The target is a bacterial non-canonical purine NTP pyrophosphatase.

Target sequence: MDIYFVSSNKFKLQEVQEILNSENIRILPVELKINEIQSDNMEEIVTDKALKAFREIGRPVLVEQTGLLIKDFGNLPGGLTQIFWDSLQADKFSSIFSKVGTAEVCAKTVLAFCDGMHIHTFEGIIDGHIISQPRGDRAFQWDCVFEPEGYDKTFAELGKEKNKISMRTRALNELKEYLEEK

Starting binder sequence: KEIDVLDLLLDADDDDDDIVEKISELYAEDNMSIAKSDNDEIIDILVELFQEARDKIKKTGNKEVERQFDEVIRRQGKKNPKLKKKFKEVFGIN

The two are predicted to dock like this:
Amino acid sequence: MDIYFVSSNKFKLQEVQEILNSENIRILPVELKINEIQSDNMEEIVTDKALKAFREIGRPVLVEQTGLLIKDFGNLPGGLTQIFWDSLQADKFSSIFSKVGTAEVCAKTVLAFCDGMHIHTFEGIIDGHIISQPRGDRAFQWDCVFEPEGYDKTFAELGKEKNKISMRTRALNELKEYLEEK
Amino acid sequence: KEIDVLDLLLDADDDDDDIVEKISELYAEDNMSIAKSDNDEIIDILVELFQEARDKIKKTGNKEVERQFDEVIRRQGKKNPKLKKKFKEVFGIN
């Protein structure tokens, strides 16, 4: 089965291929202009994106949405993570979210796989907290402000080691189990 | 979660907004949960964040995105009565 991964990110593609490629599964890249809806609900965003992508190419598709859930903020930003991050940038984001409601922060990835008949969703979660001052490379979104539980480094400082524990890897492993049972 | 694609596409007259509404209905129970925190400092921060995001969206001129964001504001107000009051005062959104 060929599954088209909708992403322009070469590192995401490689990670998805490393986990999901098998004798029966081949992950192929596709770049599509999908108008993502604005929603606080990550599942709504990824479900809509999967449907739009399948309607455009008529082939099995895989899409993803990643965000931060801060319990004291009612699990916001959630699906709004990108717009809040773009508005605040690293220094303001870390300052605001590290000082108030320091408790449970969850980094979450939701995958949506559309086979043409059904959309299946899978999630991966890693707990942690937002630090008061960004550390590490700032080039990849909020990685420089999120410190996963059990580590004294941000995602940005972990570099490649992030991929051993990340919410995306955990979500992909759930999808892998589904595909192997089929 | 498993979602039947035909259930989303059955009505040939549906446009993208109609389909988005159907998707929102699939997750309606998740979206109706009441927020536990009534901390006034958090409420004030959220109002400011939504205001800055809304102002940025308005500057783009994209009316579809603006409408979608205002629906998020309504949904967040339903989850948190203190937010609903502040959002009505700041945005005029009920």
């Amino acid at each position: 089965m060929d599954i088209y991964f909708v992403s322009s990110n070469k590192f995401k593609l490689q990670e998805v291929q490393e986990i999901l490629n098998s004798e029966n599964i081949r992950i192929l890249p596709v770049e599509l202009k999908i108008n993502e809806i604005q929603s606080d609900n990550m599942e709504e965003i990824v479900t809509d994106k999967a449907l739009k992508a399948f309607r455009e190419i008529g082939r099995p598709v895989l899409v993803e949405q990643t965000g931060l859930l801060i319990k004291d903020f009612g699990n916001l930003p959630g699906g709004l993570t990108q717009i809040f991050w773009d508005s605040l940038q690293a220094d303001k984001f870390s300052s605001i979210f590290s000082k108030v409601g320091t408790a449970e922060v969850c980094a979450k990835t939701v995958l949506a796989f559309c086979d043409g008949m059904h959309i299946h969703t899978f999630e991966g979660i890693i707990d942690g907290h937002i630090i008061s001052q960004p550390r590490g490379d700032r080039a990849f979104q909020w990685d420089c402000v999120f410190e996963p539980e059990g580590y004294d480094k941000t995602f940005a400082e972990l570099g490649k080691e992030k991929n051993k524990i990340s919410m995306r890897t955990r979500a992909l492993n759930e999808l892998k189990e589904y595909l192997e049972e089929k | 979660k498993e979602i039947d694609v035909l259930d989303l596409l059955l009505d040939a007259d549906d446009d993208d907004d109609d389909i988005v509404e159907k998707i929102s209905e699939l997750y309606a129970e998740d979206n109706m949960s009441i927020a536990k925190s009534d901390n006034d400092e958090i409420i004030d921060i959220l109002v400011e964040l939504f205001q800055e995001a809304r102002d940025k969206i308005k500057k783009t001129g994209n009316k579809e995105v603006e409408r979608q964001f205002d629906e998020v504001i309504r949904r967040q107000g339903k989850k948190n009565p203190k937010l609903k009051k502040k959002f009505k005062e700041v945005f005029g959104i009920n």

Every complex described here is a computer model, so the binding outcomes are predictions and not measurements.

In the first round, swapping in L9A/I23H/I45A is predicted to leave the binder much weaker than the starting design. Binder L9, in helix 1, lies against target L51 and R55, while alanine finds no lasting partner. In helix 2, binder I23 rests on target E44, T47 and D48, a surface that histidine only grazes. In helix 3, binder I45 covers target F73 and V100, but alanine keeps only F73. Each mutation thins the packing, so none can be blamed alone. The starting design remains the current lead.

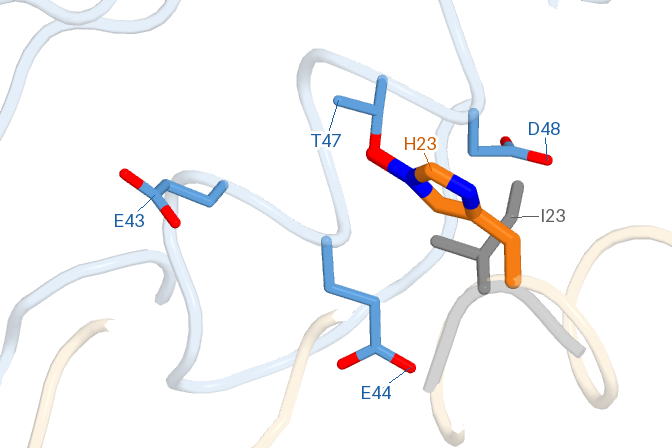
I23H beside target E43, E44, T47 and D48, with the old side chain gray, the new one orange and target residues blue. Dashes in these pictures mark polar contacts in a single prediction; a bond that most other predictions lack is treated as absent in the text.

Carrying V72G, the binder is predicted to attach less firmly. Valine in binder helix 4 fits against target S39, D40 and L80, whereas glycine merely brushes target Q38. Binder S24 and N31 also lose their hydrogen bonds to the target, and new contacts from binder S33 evidently do not compensate. Glycine probably costs both packing and helix stability.

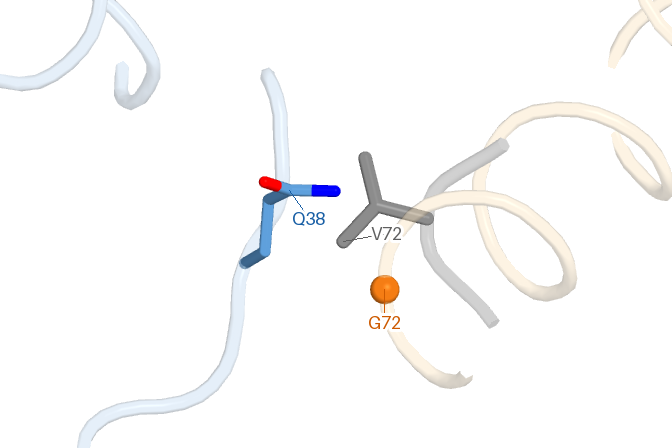
V72G near target Q38, with the old binder laid onto the new pose.

With S24Y/S37N/Q76D, predicted binding deteriorates sharply. In the current lead, binder S24 hydrogen-bonds to target E44, loop residue S37 skims target D72, and binder Q76 hydrogen-bonds to target D40 while leaning on target L76. The variant has no reliable placement, so its contacts are unknown. One plausible problem is that aspartate sets a negative charge beside target D40, though the bulky tyrosine could also interfere.

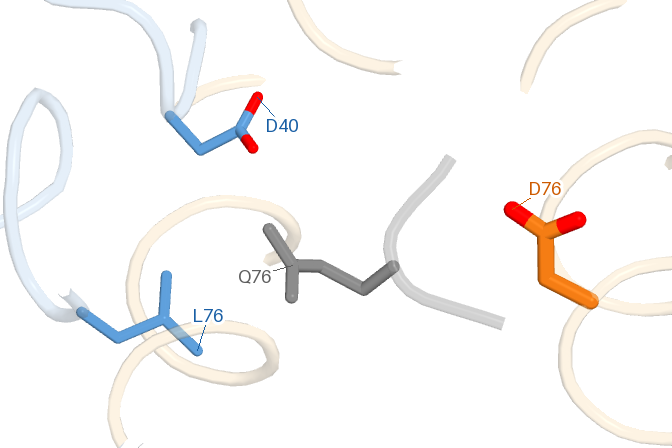
Q76D near target D40 and L76, with the variant laid onto the earlier design's pose.

With K1R/E2A/K56R, the binder is expected to bind about as tightly as before. Arginine at position 1 keeps the backbone-to-backbone hydrogen bond with target T121. Binder E2 hydrogen-bonds to target H118 and packs against H118 and H120, contacts that alanine largely gives up. Meanwhile, binder R56 settles against target D86 and S87, which lysine hardly reaches. Either these contacts matter little or the gains and losses cancel, and the current lead stays.

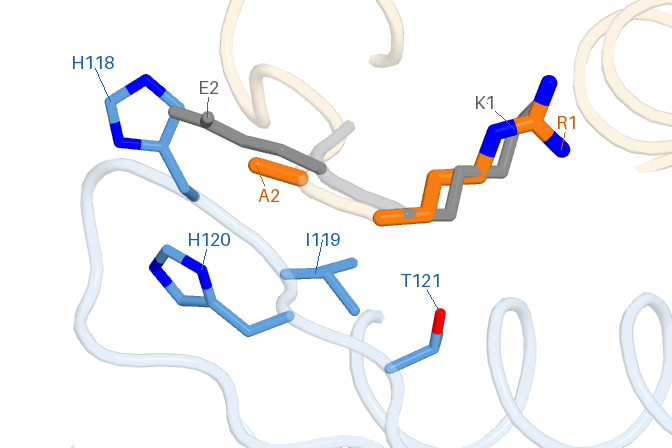
K1R/E2A beside target H118, I119, H120 and T121.

A53Y yields a binder that, compared to the current lead, is predicted to grip the target more firmly. Alanine in binder helix 3 touches target I83 and F84. Tyrosine gives up F84 but keeps I83, and it reaches target Q38 for both packing and a hydrogen bond. A ring tipped with a hydroxyl seems well suited to this partly nonpolar, partly polar site. Elsewhere, binder E41 gains a salt bridge with target K99. A53Y is carried forward into the current lead.

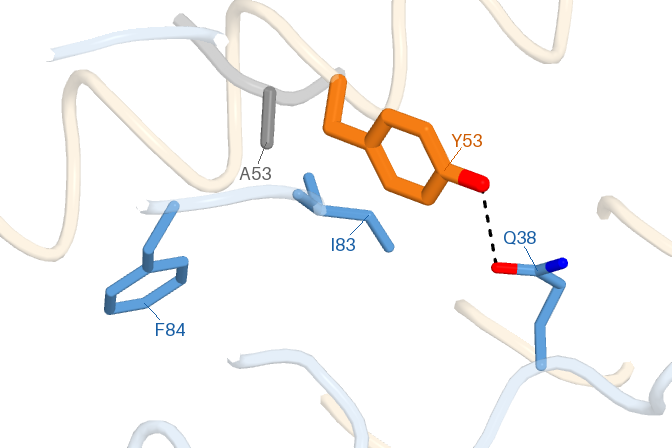
A53Y among target Q38, I83 and F84.

With L49A, the models suggest, the binder may well bind less avidly. Leucine in binder helix 3 spans target F84 and L88, while alanine touches only F84. The shorter side chain probably leaves part of this hydrophobic patch uncovered, and the mutation is dropped.

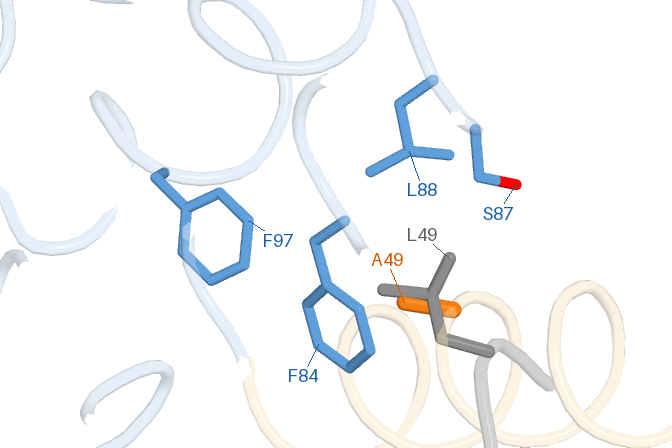
L49A beside target F84, S87, L88 and F97.

Swapping in L8Q/I45V/Q76E is predicted to leave a far weaker binder. In the current lead, binder L8 rests on target L51 and binder I45 on target I96. Binder Q76 hydrogen-bonds to both target D40 and the backbone of target G74. No trustworthy complex emerges for the variant. Glutamate cannot donate hydrogen bonds as an amide does and may repel D40, but the more polar residue at 8 and the smaller one at 45 may contribute too.

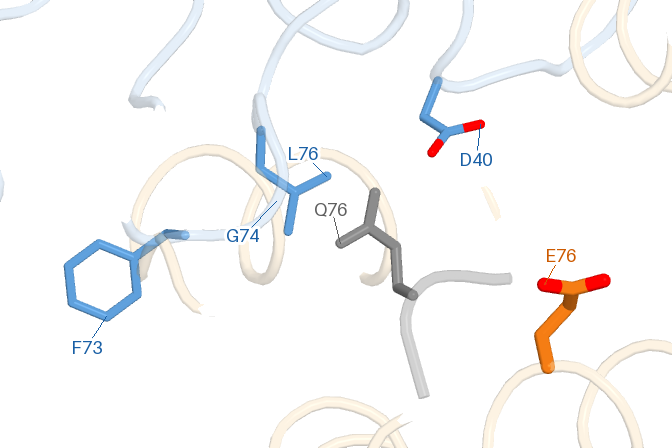
Q76E near target D40, F73, G74 and L76, with the variant laid onto the earlier design's pose.

Carrying I42E/L49A/Q76N, the binder is expected to attach much less firmly. The model cannot settle on how it docks, so only the old contacts offer clues. Binder I42 lies against target F73 and K99, and a carboxylate is a poor partner for the aromatic ring. L49A is already unfavorable alone. Asparagine at binder position 76 keeps the amide but may be too short to reach both target D40 and G74.

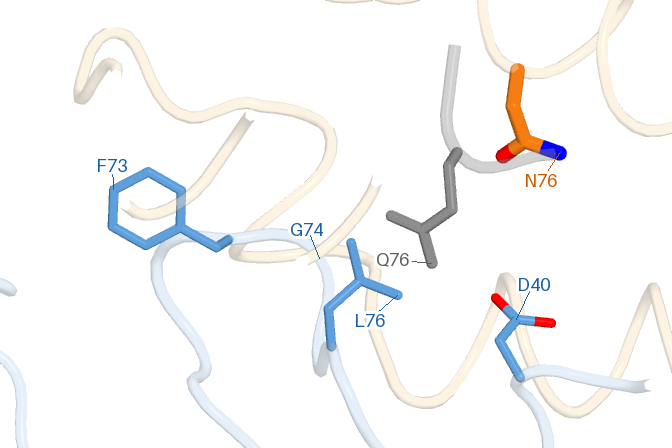
Q76N near target D40, F73, G74 and L76, with the variant laid onto the earlier design's pose.

After E2G/D30Y/F50W, computed binding falls steeply. Again the binder's position is uncertain. Before the change, binder E2 contacts target H118 and H120, binder D30 sits near the like-charged target E43, and binder F50 nestles among target L76, L80 and F84. Since alanine at position 2 is tolerated in an earlier combination, losing the glutamate alone seems an unlikely cause. Glycine may loosen the binder's strand, or tryptophan may overfill the space around position 50.

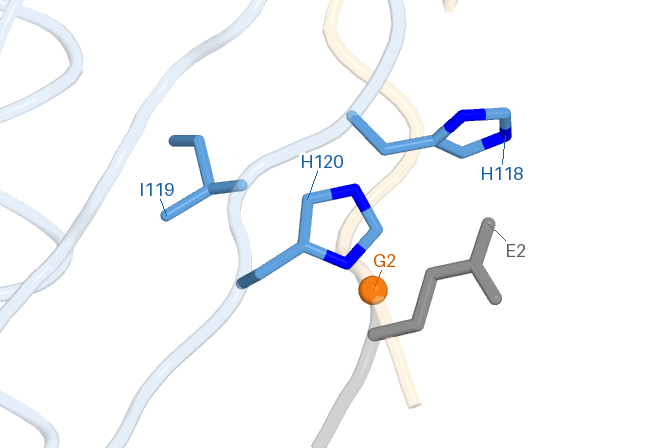
E2G beside target H118, I119 and H120.

With K36E/S37Q/R75Y, the binder is expected to bind far less tightly. Binder loop residues K36 and S37 both form backbone hydrogen bonds with target D72, and the replacements keep neither. In helix 4, binder R75 hydrogen-bonds to target S39 and forms salt bridges with target D40 and E44. Tyrosine still touches S39 and hydrogen-bonds to E44, but it has no positive charge to offer this acidic pair. Both the loop's detachment and the missing salt bridges could explain the drop.

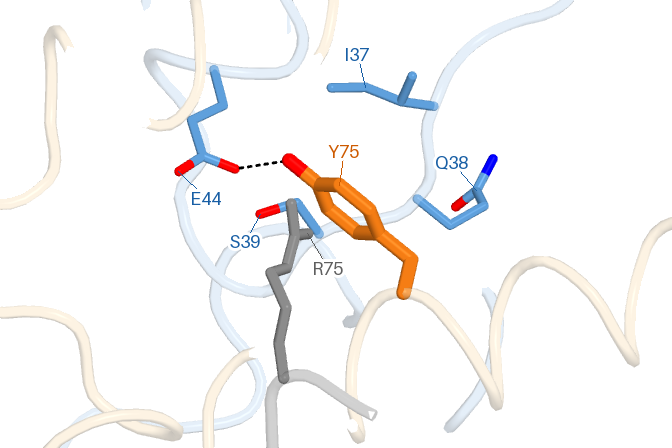
R75Y near target I37, Q38, S39 and E44, with the old binder laid onto the new pose.

D30Q yields a binder predicted to grip the target about as firmly as the current lead. Glutamine removes the negative charge near target E43 but makes only glancing contact with target N41 and E43. The repulsion is probably mild at this peripheral spot on binder helix 2, and the mutation is not kept.

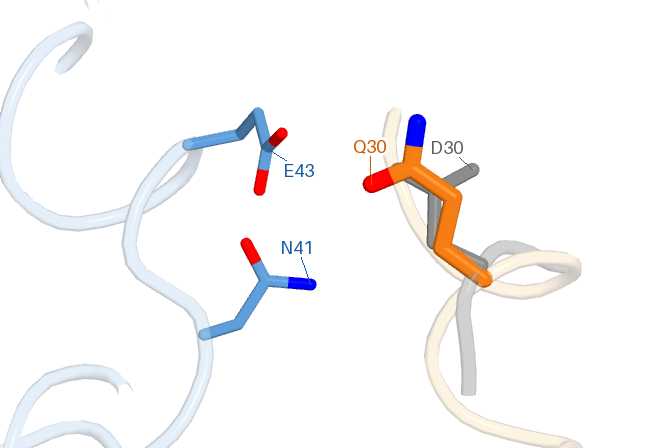
D30Q beside target N41 and E43.

With K79L, the binder may well bind just as before, according to the prediction. Lysine in binder helix 4 lies against target G74 and hydrogen-bonds to its backbone, while leucine scarcely meets it. That bond appears dispensable, perhaps because water can satisfy the same groups. The current lead keeps its lysine.

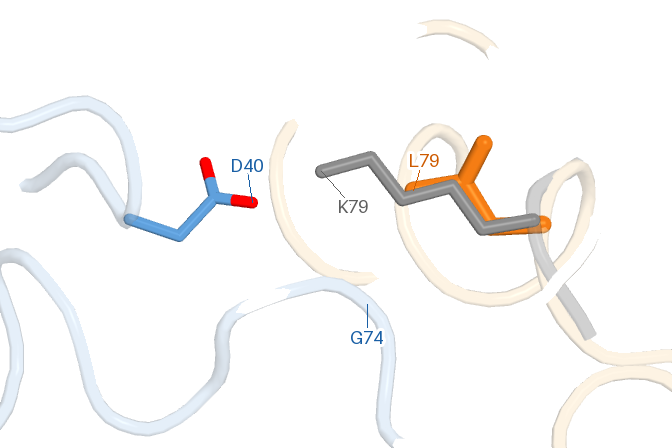
K79L near target D40 and G74.

Swapping in F50E is predicted to weaken the binder greatly. Phenylalanine in binder helix 3 occupies the hydrophobic cluster of target L76, L80 and F84, and with glutamate the model finds no convincing way to dock. Here a single mutation accounts for the loss. The likely reason is that it removes a large nonpolar surface and would force a charge away from water.

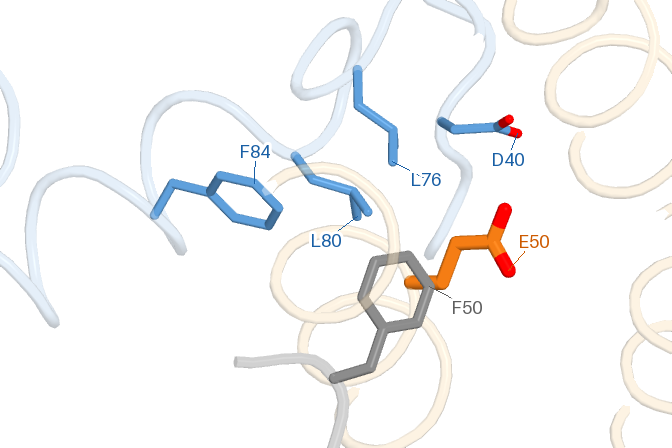
F50E near target D40, L76, L80 and F84, with the variant laid onto the earlier design's pose.

Carrying L49S, the binder is predicted to hold the target less firmly. Like alanine, serine keeps target F84 but loses target L88, and neighboring binder F50 also slips off target L80. With two small replacements faring alike, position 49 seems to need the reach of a larger hydrophobic side chain.

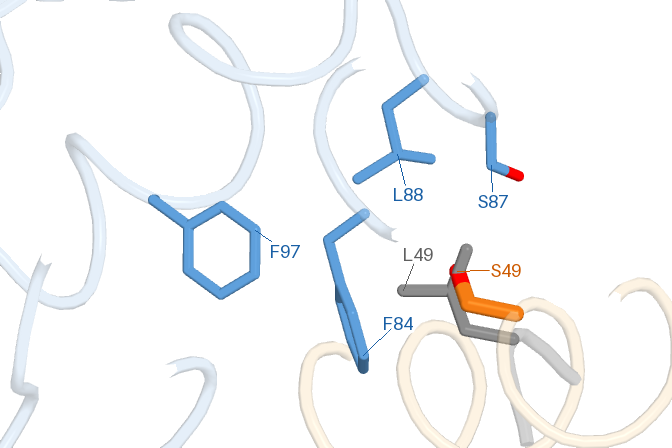
L49S beside target F84, S87, L88 and F97.

After D4T/Y27K/E41Q, predicted binding remains comparable. The pose shifts, however. Binder T4 and Q41 have no steady partners, so the salt bridge from binder E41 to target K99 is gone. Binder Y27 sits on target E43, E44 and T47, but its lysine replacement ends up near the like-charged target K99. The binder's strand loses contacts with target H118 and T121, while binder D17 gains a salt bridge with target K92. These exchanges do not clearly explain the even outcome, and the current lead is retained.

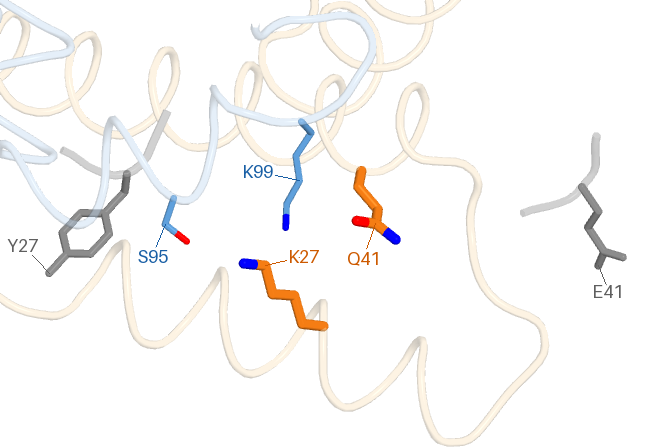
Y27K/E41Q near target S95 and K99, with the old binder laid onto the new pose.

With D16E/S37N/V65A, the binder is expected to bind more tightly. Binder D16 has no regular partner, but the longer glutamate forms a salt bridge with target K52, despite approaching target D48. Binder N37 preserves the backbone hydrogen bond to target D72 and the contact with F73, and adds packing on D72. Binder A65 mostly withdraws from target Q38, which binder I57 now touches. No mutation can be credited separately, and S37N also appears in an earlier, much weaker combination. All three are carried forward.

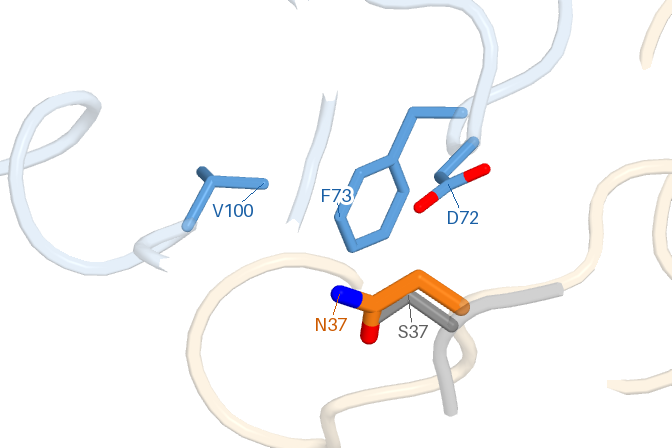
S37N beside target D72, F73 and V100.

The best design overall is this last one, which differs from the start by D16E/S37N/A53Y/V65A and has a confidently modeled interface.

Final binder sequence: KEIDVLDLLLDADDDEDDIVEKISELYAEDNMSIAKNDNDEIIDILVELFQEYRDKIKKTGNKEAERQFDEVIRRQGKKNPKLKKKFKEVFGIN

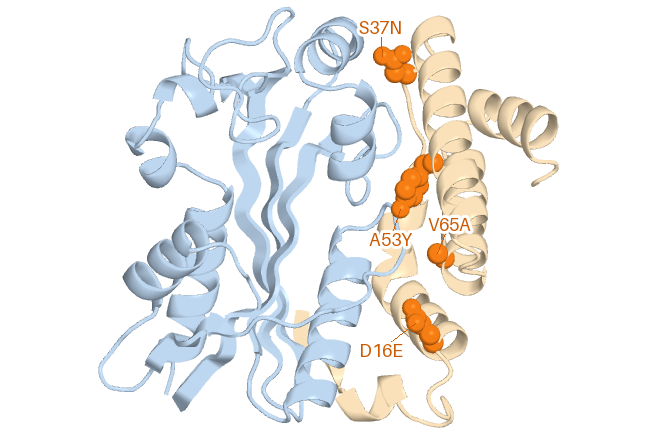
The whole final complex, with the target pale blue, the binder pale orange and the side chains that differ from the start as orange spheres.

For this target, the predictions favor a hydrophobic center on binder helix 3, with phenylalanine at 50 against target L76, L80 and F84, and leucine at 49 reaching target L88. Tyrosine at binder position 53 links target I83 to the polar Q38, and valine at 72 supplies packing from helix 4. The models disfavor a negative charge at 50, small residues at 49 and glycine at 72.

Evidence from combined mutations is less certain, but it favors keeping binder R75 and Q76 opposite the acidic target D40, and nonpolar side chains at binder positions 8, 9, 23, 42 and 45. It also supports a loop whose backbone pairs with target D72, and a glutamate at binder position 16 that can reach target K52. Acidic residues at binder position 76 look best avoided, while positions 30 and 79 accept the substitutions tried with little predicted effect.